# Learning what a bacterial surface asks of a nanobody

The target is a virulence factor domain-containing protein from bacteria.

Target sequence: MPQLITIYWRDIPSQVIAKHGRKSAKVRLSARFQEAIDKAAMRAGRQGSDEYLEDWRRAYEDCGPDLEEKANTRAQALETQFSDDELKRYVKAKGLTPEANPNNTLIKSIQKK

Starting nanobody, numbered sequentially along its chain: QVQLQESGGGLVQAGGSLRLSCAVSGSTSDIDRYGWYRQAPGKQREFVASIYDNGGILYRDSVKGRFTISRDNAKNTVYLQMNSLKPEDTAVYYCNAHEFPDDGDHPVGLYWGQGTQVTVSS

Structure prediction before any mutation:
Amino acid sequence: MPQLITIYWRDIPSQVIAKHGRKSAKVRLSARFQEAIDKAAMRAGRQGSDEYLEDWRRAYEDCGPDLEEKANTRAQALETQFSDDELKRYVKAKGLTPEANPNNTLIKSIQKK
Amino acid sequence: QVQLQESGGGLVQAGGSLRLSCAVSGSTSDIDRYGWYRQAPGKQREFVASIYDNGGILYRDSVKGRFTISRDNAKNTVYLQMNSLKPEDTAVYYCNAHEFPDDGDHPVGLYWGQGTQVTVSS
């Protein structure tokens, strides 16, 4: 059963993997996401620590069989969802979904592992 | 799985320059960034610079314009060129690699070198 995996540091996404058995398609998000993760980790006091590693998480969902299409589509959706301004808000919140956003639908993306 | 070895540290006068090297060996296909961190005695380790495999570069504000991170893929080496050195740059400098596995089942890896001392005298 194919799976679509989104990899987050706290609530900031980093890459998407569509996987079925031994086949996979991986799409890394643009550099601004990885830069935001590093900045958020610095604000959280976790840069270069075991605690930083503990904050990585995976979100899984079933997907259709076209692994490249599914990974690319999810990655593009994430690129659109996270504008540069939105990433700055996540950085200020130390990588967590900003809770004070009155129009925020992002809160439902919080996932604990 | 990834091994990092720093070199190029030493004693230098303020205003001087040093180039640090980080020799990278092992399986690097899943490394999404390399970085330099530094730690002075009694202080927390702090970020200095990162270079990402998709072209991004990030610097700590206090080193921007003075330090340059670069990578030579043919030599599997990451560099930190440090110019206009100041006494506050004195620290042990660590090379770091960040690994994302491609199958989603393996943990994110964080690899460190042993460090190289940089001492900047006034």

Every structure and every outcome below is computed from modelled interfaces; nothing here has been measured.

## Y52H

Tyr52 of the binder sits in CDR2, the second of its three binding loops. Its ring packs against the target's Gln34 and Glu35, and it hydrogen-bonds to the target's Asp38. Histidine is also aromatic and polar, but smaller. Can it stand in?

The swap is predicted to be harmful, so the starting design remains the working design. His52 keeps Gln34 and the hydrogen bond to Asp38 but loses the packing on Glu35. Nearby, the binder's His98 gives up a hydrogen bond to the target's own Tyr52, while the binder's Arg33 gains one. The smaller ring probably covers less of the surface.

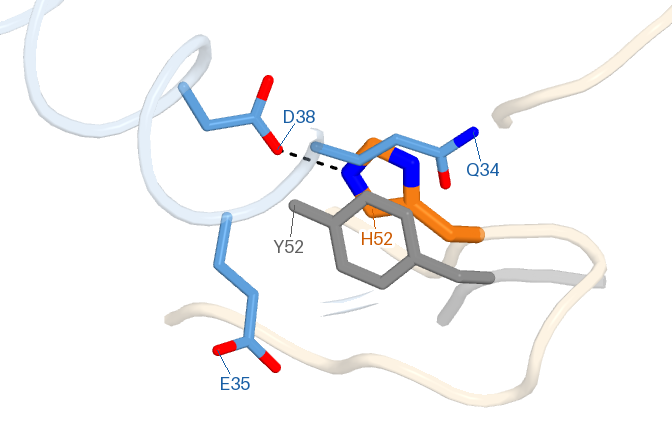
The Y52H swap, with the old side chain in gray, the new one in orange and the target's Gln34, Glu35 and Asp38 in blue. Here and below, any dashes link polar atoms that lie close in one sampled model; only those that persist from model to model count as bonds in the text.

## Y52I

The same tyrosine, with the same three target contacts, now becomes isoleucine: greasy, with no ring and no polar group. Is bulk alone enough here?

This, too, is a poorer predicted binder, and tyrosine stays. The model does not place Ile52 with confidence, so no new contacts can be read. A likely reason is that isoleucine cannot replace the hydrogen bond to Asp38.

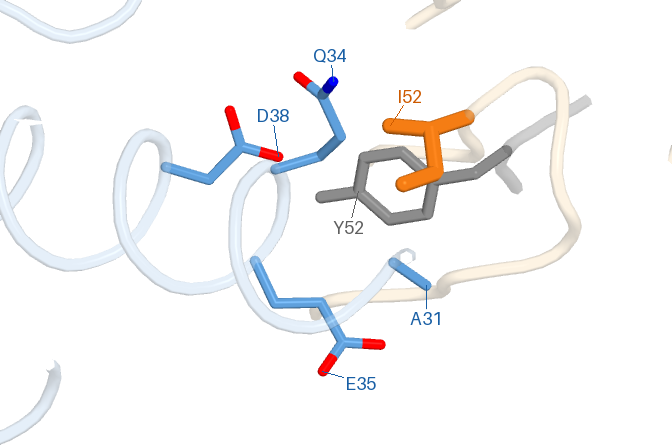
The Y52I swap beside the target's Ala31, Gln34, Glu35 and Asp38.

## Y52E

Glutamate is polar and can hydrogen-bond, but it carries a negative charge. With Glu35 and Asp38 of the target next to Tyr52, how does it fare?

Badly: the swap is predicted to be very harmful, and the working design is unchanged. Again the new side chain has no confidently modelled position. Repulsion between like charges is the probable cause, since Glu52 would face two acidic residues.

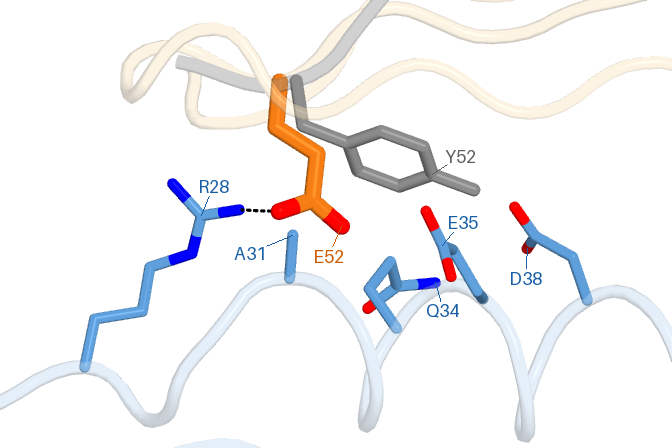
The Y52E swap beside the target's Arg28, Ala31, Gln34, Glu35 and Asp38.

## F100Y with D103E

This step makes two swaps in CDR3, the third binding loop. Phe100 packs on the target's Ile7, Ser14, Gln15 and Trp56. Asp103 reaches Lys19 only through a hydrogen bond from its backbone. What might an added hydroxyl and a longer acid do?

Together they give a better predicted binder, and both are carried forward. Tyr100 now packs on Arg28 instead. Glu103 forms salt bridges with Lys19 and Lys26 and packs on Ile5, Ile17 and Lys19, while the binder's Asp105 loses its own salt bridge to Lys19. The longer acid's pairing with two lysines plausibly helps, but the swaps were not tested apart.

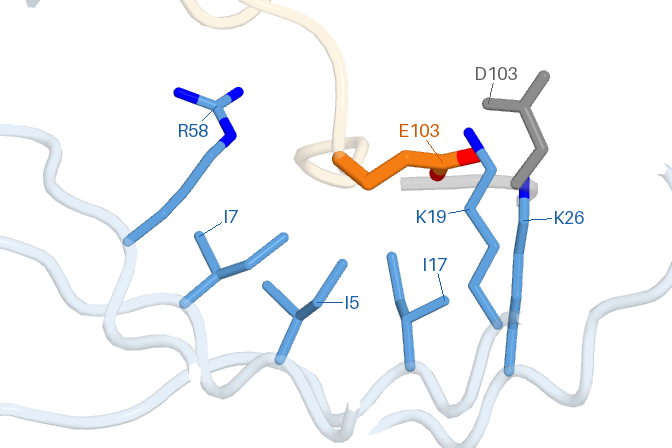
The D103E swap, with the old binder laid onto the new pose, near the target's Ile5, Ile7, Ile17, Lys19, Lys26 and Arg58.

## D30Q

Asp30, in CDR1, the first binding loop, comes only marginally close to the target's Arg28. Glutamine removes the negative charge. Does that matter?

Hardly at all: the swap is predicted to be harmless, about level with the working design, which keeps Asp30. Gln30 makes the same marginal approach to Arg28. A charge this loosely engaged probably contributes little.

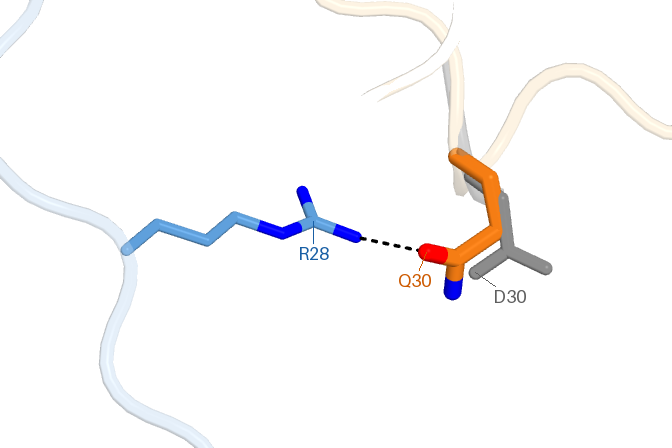
The D30Q swap beside the target's Arg28.

## P101L

In the working design, Pro101 of CDR3 packs on the target's Ile7 and Trp56. Leucine is also greasy, but more flexible. Would you expect it to hold the same spot?

It does not, yet the swap is predicted to be helpful and is carried forward. Leu101 comes only loosely near Arg58. Its neighbor Tyr100, however, gains a hydrogen bond to Ser14 and packing on Ser14 and Gln15. Against that, Asp102 loses a backbone hydrogen bond to Arg58, and Glu103 no longer packs on Ile17 and Lys19. The benefit may come through Tyr100, though the contacts do not settle it.

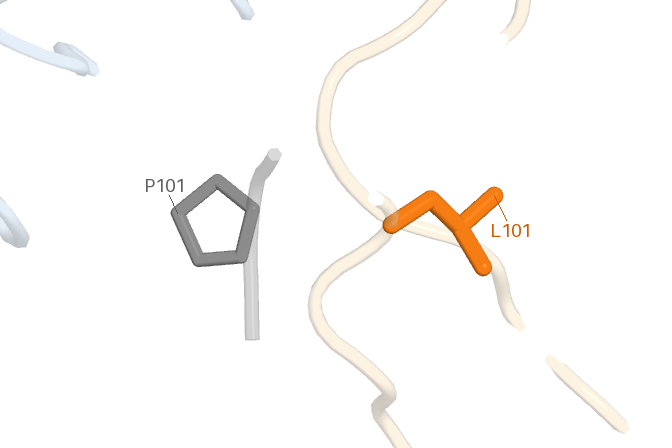
The P101L swap, with the old binder laid onto the new pose and no target residue close enough to be drawn.

## D32N

Asp32 in CDR1 lies at the edge of contact with the target's Arg28 and Gln34. Asparagine has nearly the same shape without the charge. Is the charge needed?

Apparently not much: the swap is predicted to be harmless, with no clear change, and Asp32 stays in the working design. Asn32 hydrogen-bonds to Gln34 and packs on it. The binder's Tyr52 and Leu58 also gain packing, on Asp38 and Met42. Meanwhile Asp53 loses its salt bridge with Arg28, Tyr100 its hydrogen bond to Ser14, and Tyr37 its packing on Gln47. Gains and losses may simply offset each other.

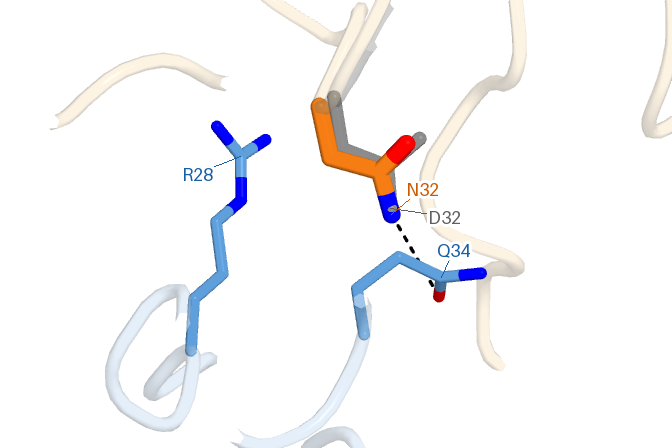
The D32N swap beside the target's Arg28 and Gln34.

## N54D with E99S

Asn54 in CDR2 packs on the target's Ala31. Glu99 in CDR3 has no steady contact with the target. One swap adds a negative charge and the other removes one. Where does the balance fall?

The pair is a better predicted binder, and both swaps join the working design. Asp54 still packs on Ala31, Ser99 still touches nothing steadily, and Tyr100 loses its packing on Ser14. Nothing in these contacts explains the gain, and it cannot be assigned to either swap.

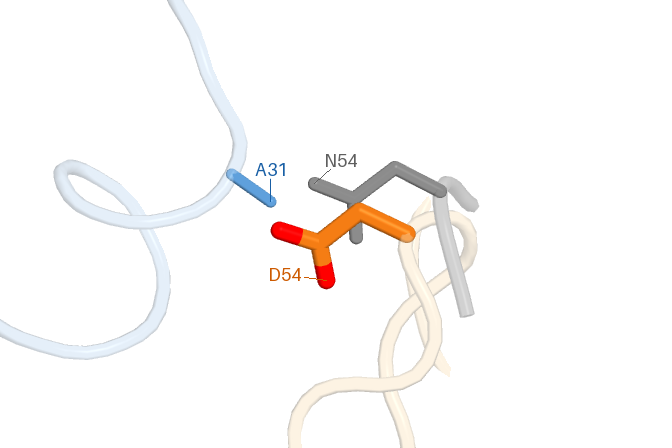
The N54D swap beside the target's Ala31.

## D32S with L101T

Asp32 now packs on the target's Arg28, while Leu101 has no steady contact. Serine is shorter and uncharged; threonine is smaller and more polar than leucine. Can CDR1 and CDR3 absorb both?

This combination is predicted to be harmful, so Asp32 and Leu101 stay. Ser32 loses its hold on the target, and Thr101 only skims Arg58. Serine may be too short to replace the contact with Arg28, but the threonine could share the blame.

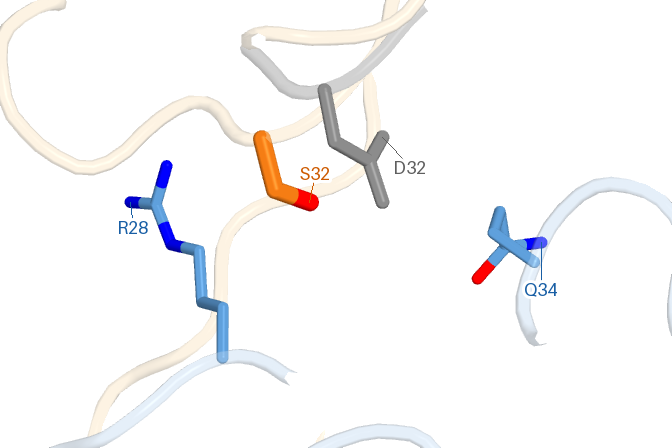
The D32S swap beside the target's Arg28 and Gln34.

## H98I with V108L

Both positions are in CDR3. His98 hydrogen-bonds to the target's Tyr52 and packs on Tyr52 and Trp56; Val108 also packs on Trp56. Both replacements are greasy. Does this aromatic patch welcome them?

The result is a much poorer predicted binder, and neither swap is kept. Leu108 still packs on Trp56, but Ile98 only grazes Tyr52, and the binder's Pro107 loses Trp56. New contacts do appear, from Asp32 to Arg28 and from Tyr100 to Gln34, without rescuing the design. Losing histidine's polar, aromatic side chain is the likelier problem, though the swaps were not separated.

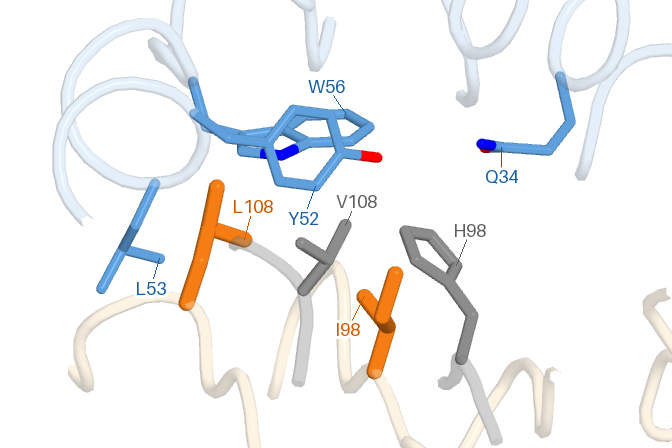
The H98I and V108L swaps near the target's Gln34, Tyr52, Leu53 and Trp56.

## L58Y

Leu58, in CDR2, packs on the target's Lys39 and Met42. Tyrosine is larger and aromatic, and tyrosine serves well at position 52. Does it serve here?

No: the swap is predicted to be very harmful, and Leu58 stays. Tyr58 packs on Glu35 and gives up both Lys39 and Met42. The bulkier ring probably does not fit where leucine sat.

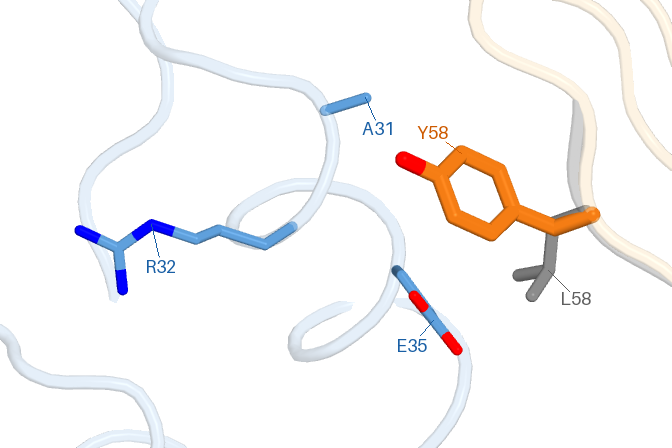
The L58Y swap, with the old binder laid onto the new pose, near the target's Ala31, Arg32 and Glu35.

## I31V

Ile31 in CDR1 comes only faintly near the target's Arg28. Valine is the same kind of side chain, slightly smaller. Can so small a trim register?

It can: this is a better predicted binder, and Val31 is carried forward. The backbone at position 31 now hydrogen-bonds to Arg28. The smaller side chain may let the loop sit a little differently, but that is a tentative reading.

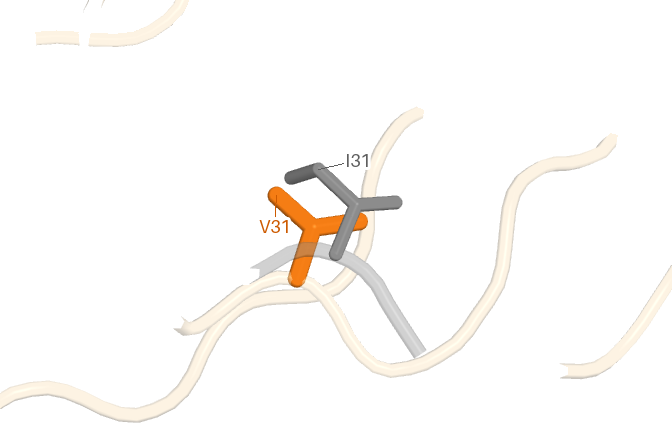
The I31V swap, with no target residue close enough to be drawn.

## R33I with D102R

Arg33 in CDR1 forms a salt bridge with the target's Asp38, and Asp102 in CDR3 forms one with Lys26. Here the first charge is erased and the second reversed. How much do these pairs matter?

A great deal, it seems: the double swap is predicted to be very harmful, and the working design keeps both charges. Neither new side chain is placed confidently. Isoleucine cannot pair with Asp38, and Arg102 would bring positive charge toward Lys26. How the damage divides between them is unknown.

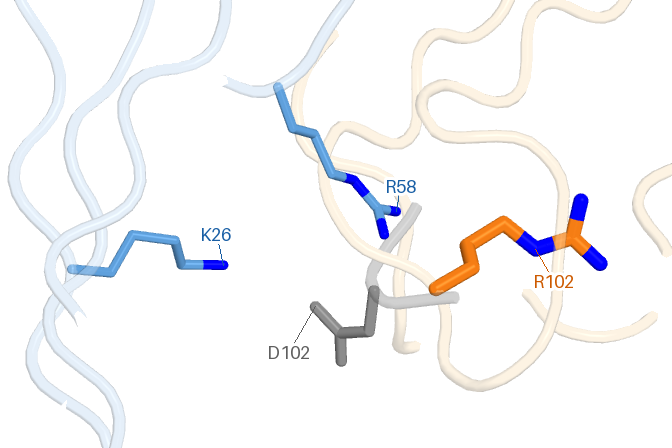
The D102R swap beside the target's Lys26 and Arg58.

## R33D with D102E

The same two salt bridges are at stake, but now position 102 stays acidic while position 33 turns from positive to negative. Does keeping one charge save the design?

It does not: this is again a much poorer predicted binder, and neither swap is kept. Asp33 merely skirts Gln34, and Glu102 sits loosely near Lys19, Ser24, Lys26 and Arg58. His98 loses Gln34 and Trp56, and His106 loses its hydrogen bond to the backbone of Leu53. Since Glu102 preserves the charge, repulsion between Asp33 and Asp38 is the stronger suspect, but not a proven one.

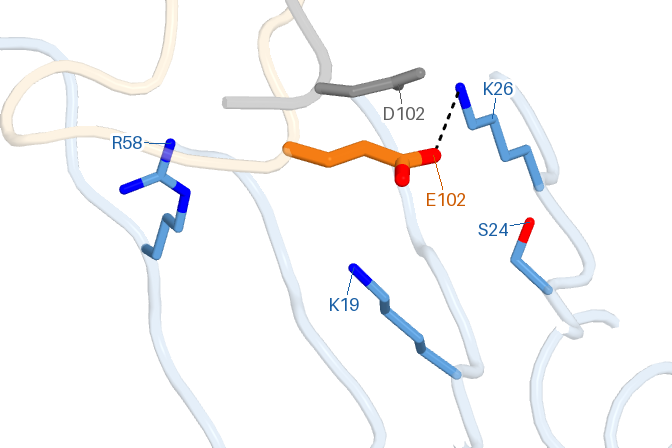
The D102E swap beside the target's Lys19, Ser24, Lys26 and Arg58.

## D32I

Asp32 still packs on the target's Arg28. Asparagine was tolerated here; what about a side chain with no polarity at all?

The swap is predicted to be harmful, and Asp32 remains. Ile32 packs on Gln34 rather than Arg28, and Tyr100 gains a hydrogen bond to the backbone of Ser14. That does not compensate, perhaps because a greasy side chain suits these polar neighbors poorly.

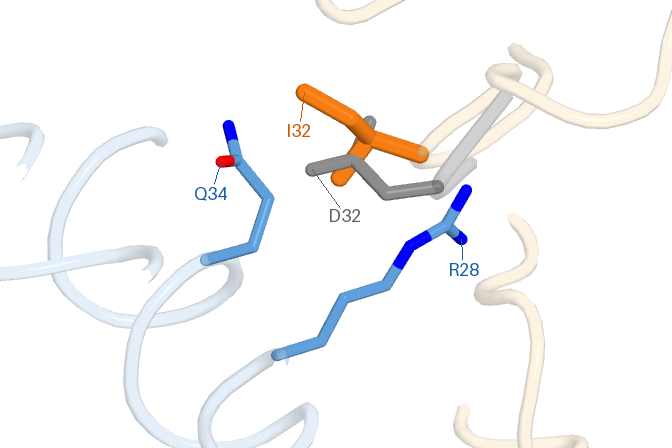
The D32I swap beside the target's Arg28 and Gln34.

## H106S

His106 in CDR3 hydrogen-bonds to the backbone of the target's Leu53 and packs on Leu53 and Glu54. Serine is much smaller. Is all that contact essential?

Seemingly not: the swap is predicted to be harmless, about even with the working design, which keeps His106. Ser106 only brushes Leu53, Trp56 and Arg58. The contacts alone would suggest a loss, and they do not explain why none appears.

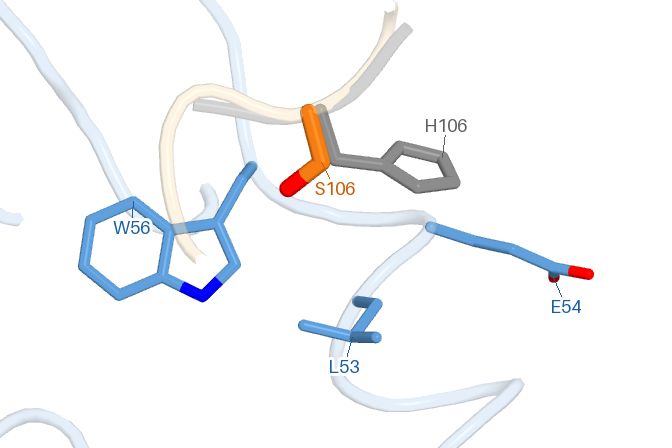
The H106S swap beside the target's Leu53, Glu54 and Trp56.

## The final design

The best predicted binder is the working design carrying F100Y, D103E, P101L, N54D, E99S and I31V. It is predicted to be far better than the start.

Final design: QVQLQESGGGLVQAGGSLRLSCAVSGSTSDVDRYGWYRQAPGKQREFVASIYDDGGILYRDSVKGRFTISRDNAKNTVYLQMNSLKPEDTAVYYCNAHSYLDEGDHPVGLYWGQGTQVTVSS

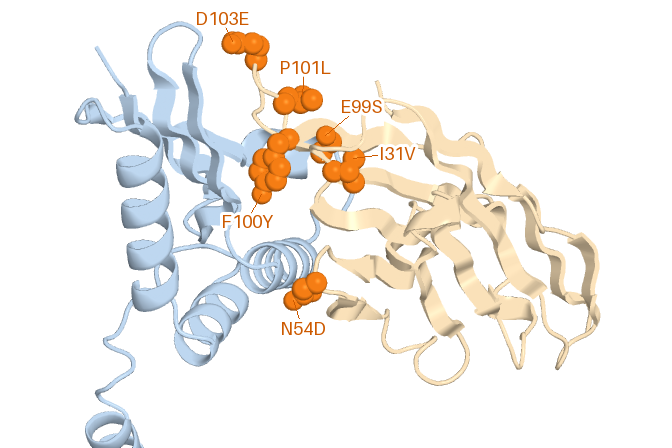
The whole final complex, with the target in pale blue, the binder in pale orange and the side chains that differ from the start as orange spheres.

## What this target wants from a binder

The predictions favor a binder that matches the target's charges and fits its aromatic patch. The clearest position is 52, where tyrosine meets Gln34, Glu35 and Asp38: histidine, isoleucine and glutamate all do worse, and the acid does worst. At 58, leucine against Lys39 is favored over tyrosine.

Arginine at 33, facing Asp38, and an acid at 102, facing Lys26, also look valuable, although they were only changed together. Histidine at 98, against Tyr52 and Trp56, carries similar support and a similar doubt, because it was changed along with position 108. Position 32 favors a polar side chain: aspartate and asparagine are level, isoleucine is worse, and serine was worse in company with another swap.

Tyrosine at 100 with glutamate at 103 is favored as a pair, as is aspartate at 54 with serine at 99. Leucine at 101 and valine at 31 each help alone. Positions 30 and 106 look forgiving of the one swap each received.

What the predictions advise against is negative charge near Glu35 and Asp38, positive charge near Lys26, and the assumption that a good side chain in one place is good in another.